User: The target is a Lachnospiraceae protein containing a transposase IS111A/IS1328/IS1533 N-terminal domain. The site is mostly helical, and the binder is an antibody Fv with a heavy chain (HC) and a light chain (LC), each numbered sequentially.

Target: MLMDNRSAYVNKLQGELHMAFPQYLGIFSKVTTNTSLTLLETYTSPDAFIEADKQEIVDVIKPTARFGLTYANNKYHAIIQAAHEAQAFGYIIDSNIRRIRLYISFIRKYDVKVQSKLTLLSHRK

Starting binder: VH: EVQLVQSGAEVKKPGESLKISCKGSGYKFTRYWIGWVRQMPGKGLEWMGMISTYNSETYYSEKFKVQVTISADKSISTAYLQWSSLKASDTAMYYCARIVAFSVGIARYWGQGTLVTVSS VL: DIVMTQTPLSLSVTPGQPASISCRSSQSLLDIYGENYLHWYLQKPGQSPQLLIYEASNRASGVPDRFSGSGSGTDFTLKISRVEAEDVGVYYCMQSLPLIATFGQGTKVEIK

Structure prediction before any mutation:
Amino acid sequence: MLMDNRSAYVNKLQGELHMAFPQYLGIFSKVTTNTSLTLLETYTSPDAFIEADKQEIVDVIKPTARFGLTYANNKYHAIIQAAHEAQAFGYIIDSNIRRIRLYISFIRKYDVKVQSKLTLLSHRK
Amino acid sequence: EVQLVQSGAEVKKPGESLKISCKGSGYKFTRYWIGWVRQMPGKGLEWMGMISTYNSETYYSEKFKVQVTISADKSISTAYLQWSSLKASDTAMYYCARIVAFSVGIARYWGQGTLVTVSS
Amino acid sequence: DIVMTQTPLSLSVTPGQPASISCRSSQSLLDIYGENYLHWYLQKPGQSPQLLIYEASNRASGVPDRFSGSGSGTDFTLKISRVEAEDVGVYYCMQSLPLIATFGQGTKVEIK
């Protein structure tokens, strides 16, 4: 069952991160940017970010026109710093990981529905 | 080292069933989707579909949705592409690729390909 | 279904000269996040495809800077500033709206 209220799932995601991985909050302008959602649904936990291939994370963040790879490298290091700080407290567990992924999946399903409607309207032009 | 290793070449007759495999290693299998691409002899690439190895959600290109079944067994880090009844037109090279979440455009790791030949 | 159309389908280039490949989609590839879901792959003879450019203009790691991508919406271009012998193969654009992906027909690039 999909709820049409995207903001309810965004609130649940933020609440879960605040409880389980608060150091991640603030790294991106919103936790729901495409970059942030992609990173969270792929890695999710502090341990997974630390284990990950740096270049893959940097590719997901991608360079900017103004600052090139400096932006992506800075965000990567901020994520890794946050993950190390979170490991020091040791609180994230499998149920937190499952809930984070679940809330993101609902956000994505809503966004796919919106994208499909926009694509149909674009085709008619 | 991230690797996708596909099962070996197959020579089959029309009407036979077939299941080919793509085994991922060097990474956590359930973090990534697996996509399948067909390339008929002398032809271009065709996207067939993909599966989330986390929850088994599958998405097929319209052309292939009744032609093949995509599945995965996360206990052995393996994705599958399966036909219940092969046709001569199924003769092709089949590639698997590792996909970052919904970002199918970031497919950096590919299997070596499985050549399937279907002839009488 | 989104139709992806590449031009040209075949291209012979003198080494060191530039090359340009066009890709057009039947629908806008600009998504709700503001990203263009258009990507470029190269398949060298006898090899699996390899990613060159993702989301219209981002070079994948390890891809030489002579490759660049541009465009938005429905009209996209891959450029090679100076073609080298190792660049021979078939270039594909691919759209990847989240549920369904589609390749263009491919552009075969050869050295004269």

What kind of evidence is available?

Advisor: All structures and outcomes here are computed predictions, plausible but unverified by measurement. Each variant is compared with the current lead, initially the starting binder.

User: Does HC R31->D weaken the interaction with the target?

Advisor: No, the predicted interaction tightens. In CDR-H1, arginine rests against target A48 and pairs with E51, whereas aspartate forms a salt bridge with target R101. Elsewhere, HC Y32 gains contact with target Y43, HC I106 with target D59, and HC Y109 with target D53. Switching charge partners may seat the heavy chain better. This variant becomes the current lead.

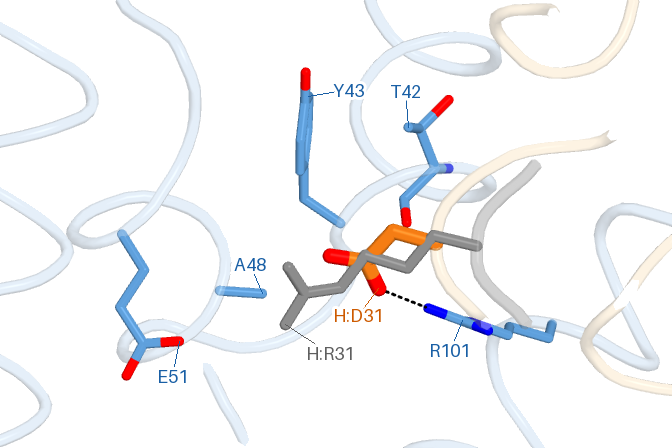
HC R31->D, with the old side chain gray, the new one orange, and target residues including A48, E51 and R101 blue. In every panel, a dashed line is a polar contact in that particular model; the discussion ignores those that don't recur across predictions.

User: Does LC S61->N disrupt association?

Advisor: No, modelled association is essentially unaffected. Either small polar residue in CDR-L2 lies against target Q55. HC E57 loses its salt bridge to target K109 and LC L99 its contact with target V112, at no evident cost. The lead keeps serine.

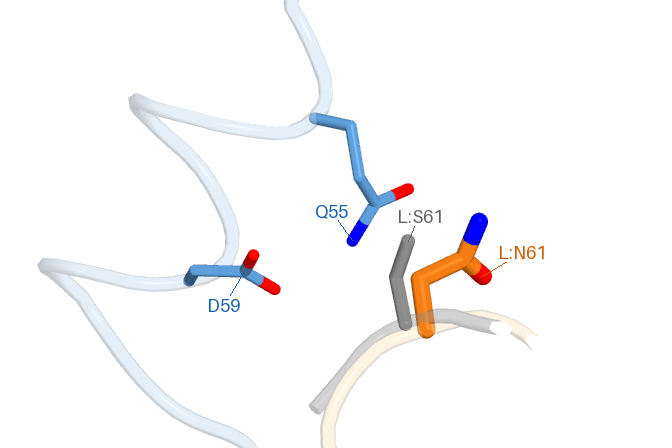
LC S61->N beside target Q55 and D59.

User: Following HC V104->S, how does the binder compare with the current lead?

Advisor: It is predicted to bind comparably. Neither residue at this CDR-H3 position touches the target consistently, which may be why trading a hydrophobic group for a hydroxyl matters little. Valine stays.

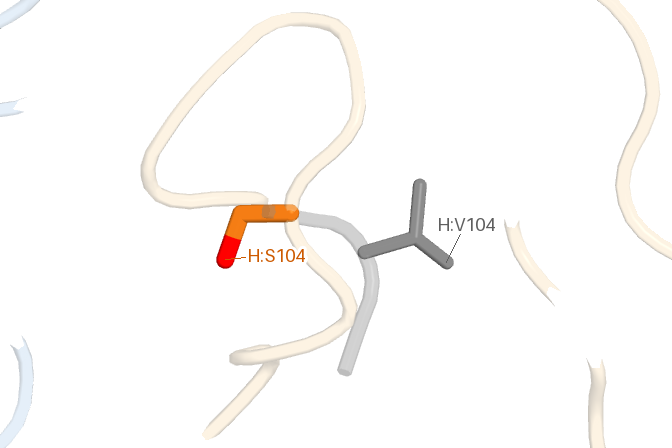
HC V104->S, with no target residue near enough to draw.

User: How does HC R98->K stack up on binding?

Advisor: Far behind the lead in the predictions. Arginine at the base of CDR-H3 forms a salt bridge with target E56, while the lysine variant cannot be placed with confidence. Lysine keeps the charge, so arginine's reach and branched hydrogen-bonding tip may be what matters, though no reliable contacts confirm this. Arginine stays.

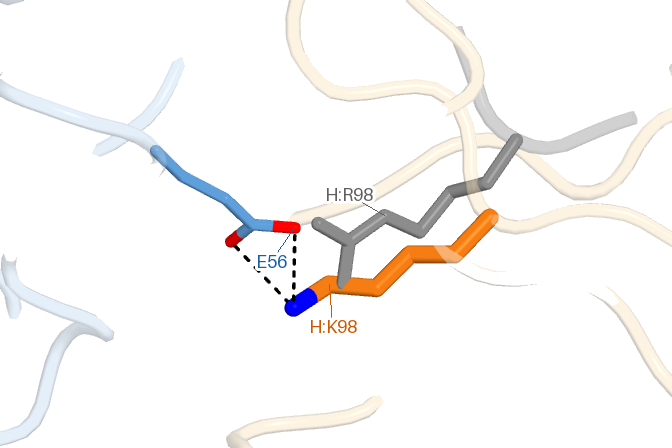
HC R98->K beside target E56.

User: Does HC Y32->I impair binding?

Advisor: Yes, predicted binding is impaired. The CDR-H1 tyrosine nestles against target T42, Y43 and E56 and hydrogen-bonds to Y43. Isoleucine holds no lasting contact, probably because it lacks the ring's reach and the hydroxyl. HC V2 and Y109 gain packing against target D53, but HC E57, A101 and I106 lose contacts. Tyrosine is retained.

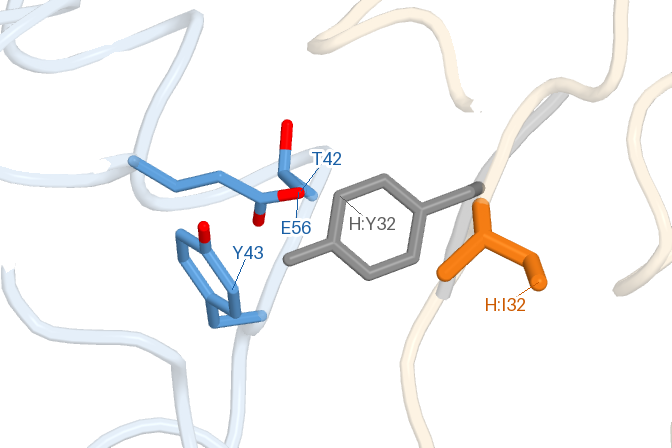
HC Y32->I with target T42, Y43 and E56.

User: Where does LC Y37->Q stand relative to the current lead?

Advisor: About level in computed binding. Neither side chain in CDR-L1 engages the target steadily. A new hydrogen bond from LC S61 to target D59 may offset packing lost by HC I106 and LC E55. The mutation is not carried forward.

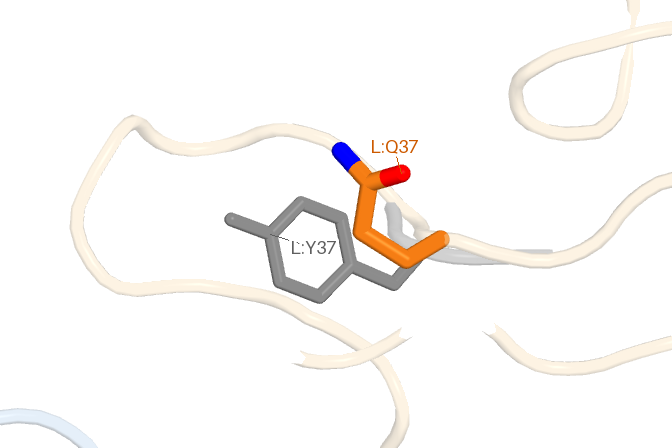
LC Y37->Q, with no target residue close enough to show.

User: Does HC D31->Y weaken the interaction?

Advisor: Yes, the modelled interaction weakens. Tyrosine gives up the salt bridge to target R101, instead touching target A48 and hydrogen-bonding to E51. Those are the original arginine's partners, so both comparisons suggest that pairing with R101 is worth more. Aspartate stays.

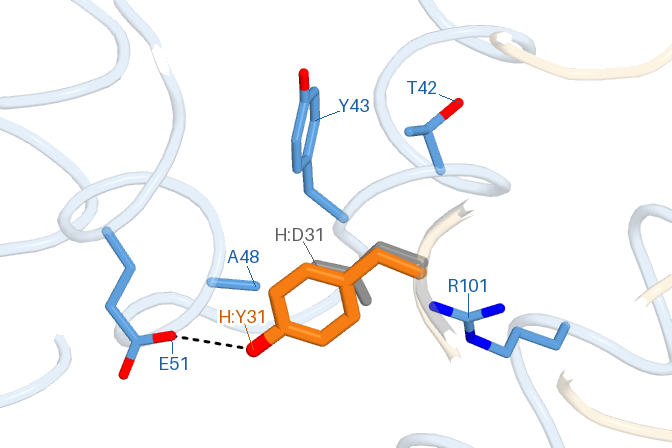
HC D31->Y near target A48, E51 and R101.

User: Does HC R108->Q disrupt association?

Advisor: Yes, association is predicted to suffer. This CDR-H3 arginine lies along target Q55 and forms a salt bridge with D59. Shorter, neutral glutamine keeps neither contact, suggesting that this acidic stretch favors a positive partner. HC Y32, I106 and Y109 also lose contacts there, although HC Y54 gains one with target I97. The lead is unchanged.

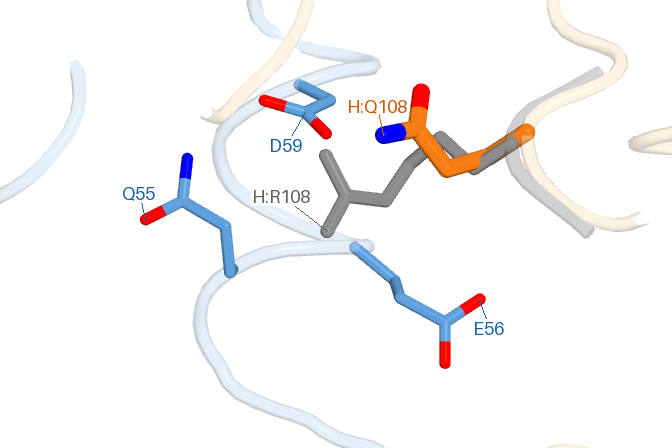
HC R108->Q with target Q55, E56 and D59.

User: After HC F102->W, how does binding compare?

Advisor: It is expected to be worse than the lead's. The CDR-H3 phenylalanine sits against target R108 and V112. Tryptophan keeps both and also reaches target E41, while HC I106 loses target D59. The larger ring may shift the loop, so an extra contact need not help. Phenylalanine stays.

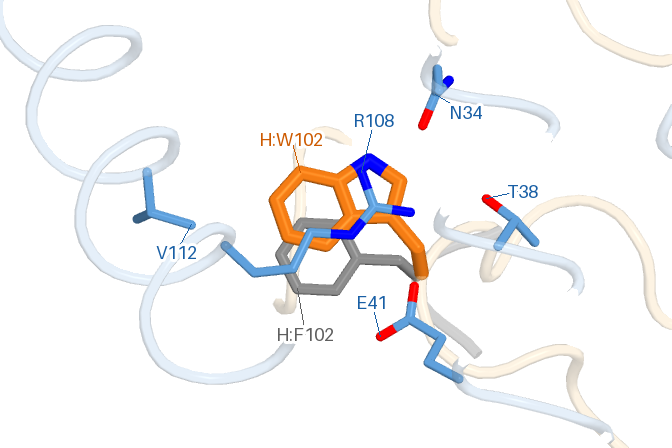
HC F102->W near target E41, R108 and V112.

User: How does LC N58->G stack up against the current lead?

Advisor: Behind it on predicted binding. Asparagine in CDR-L2 leans on target K62, whereas glycine only grazes P63. Removing the side chain plausibly costs packing and makes the binder's loop more flexible. The lead keeps asparagine.

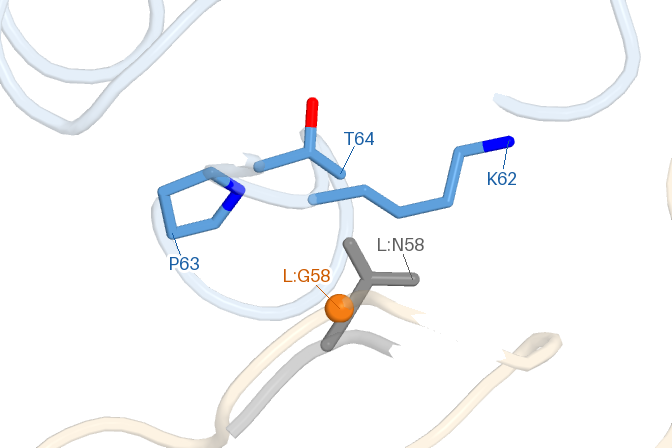
LC N58->G beside target K62, P63 and T64.

User: Does LC Y54->V impair binding?

Advisor: Yes, modelled binding is severely impaired. This framework tyrosine lies against target D59 and K62 and hydrogen-bonds to the D59 backbone. Valine, short and without a hydroxyl, scarcely reaches either. New hydrogen bonds from LC S61 to target Q55 and D59 apparently cannot compensate. Tyrosine stays.

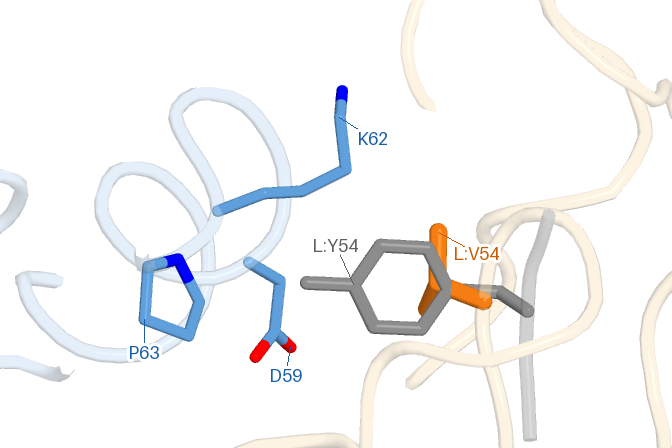
LC Y54->V with target D59, K62 and P63.

User: Where does HC R108->F stand relative to the lead?

Advisor: Far behind in predicted binding. Phenylalanine touches target D59 but loses the salt bridge and the Q55 contact, and HC I106 comes away from target D59 and V60. Like glutamine, it removes the charge. Placing a nonpolar ring against a carboxylate may explain the larger penalty. Arginine is retained.

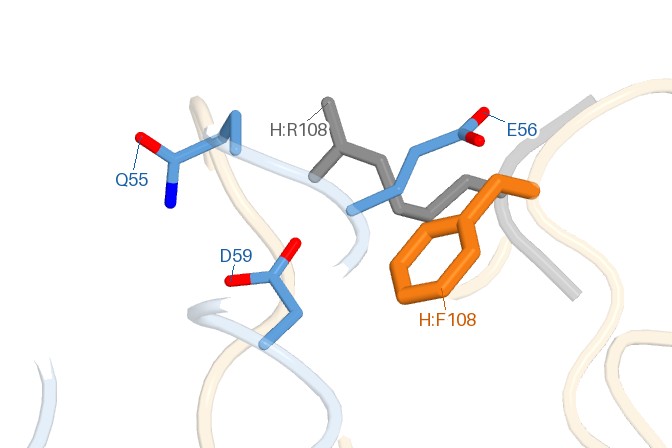
HC R108->F beside target Q55, E56 and D59.

User: Does HC F102->A weaken the interaction?

Advisor: Yes, the computed interaction weakens greatly. Alanine cannot maintain the ring's contacts with target R108 and V112. LC L99 also loses V112, though HC Y54 picks up target I97. Together with the tryptophan result, this suggests a space sized for phenylalanine, which stays.

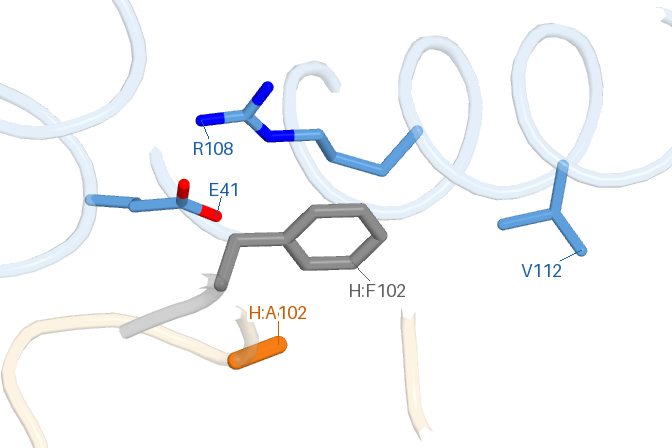
HC F102->A with target E41, R108 and V112.

User: Does LC D31->N disrupt association?

Advisor: No, predicted association improves. In CDR-L1, aspartate only brushes target Q115, and asparagine brushes Q115 and N34. LC Q27 gains a hydrogen bond to target H123 and LC E35 settles against target N34, while LC N58 loses target K62 and LC L97 loses target Q115. These mixed changes do not clearly explain the gain, though removing a charge may help the loop settle. This variant becomes the current lead.

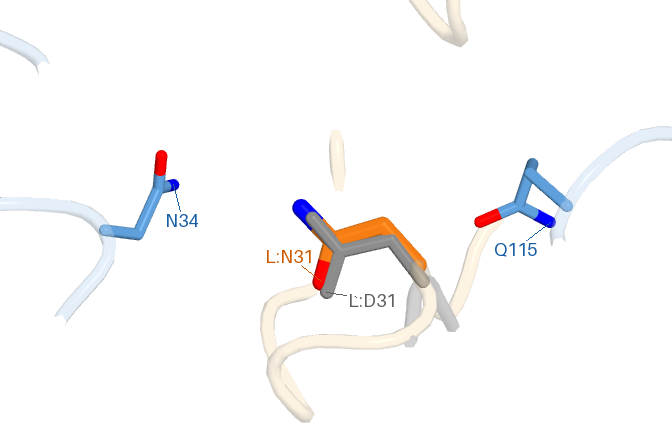
LC D31->N near target N34 and Q115.

User: Which design is best overall?

Advisor: The one carrying HC R31->D + LC D31->N. It is predicted to bind far better than the starting binder, with a confidently modelled interface.

Final binder: VH: EVQLVQSGAEVKKPGESLKISCKGSGYKFTDYWIGWVRQMPGKGLEWMGMISTYNSETYYSEKFKVQVTISADKSISTAYLQWSSLKASDTAMYYCARIVAFSVGIARYWGQGTLVTVSS VL: DIVMTQTPLSLSVTPGQPASISCRSSQSLLNIYGENYLHWYLQKPGQSPQLLIYEASNRASGVPDRFSGSGSGTDFTLKISRVEAEDVGVYYCMQSLPLIATFGQGTKVEIK

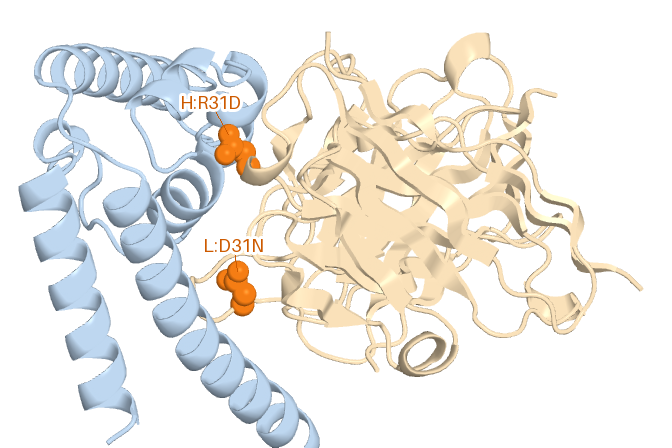
The final complex, with the target pale blue, the binder pale orange, and the side chains from HC R31->D + LC D31->N as orange spheres.

User: What does this target want from a binder?

Advisor: The predictions favor charges matched to each patch: aspartate at HC 31 for target R101, and arginines at HC 98 and 108 for target E56 and D59. LC E35 and E55 also pair with target K62, although no variant tests them.

They also favor particular aromatic side chains: tyrosine at HC 32 against target T42, Y43 and E56, phenylalanine at HC 102 against target R108 and V112, and framework tyrosine at LC 54 against target D59 and K62. Asparagine is preferred to aspartate at LC 31 and to glycine at LC 58. HC 104, LC 37 and LC 61 each tolerate the one substitution tried, without benefit.

The predicted changes to avoid are replacing those rings with smaller aliphatic groups, enlarging HC F102, neutralizing HC R108, and assuming that lysine can stand in for HC R98 because the charge is the same.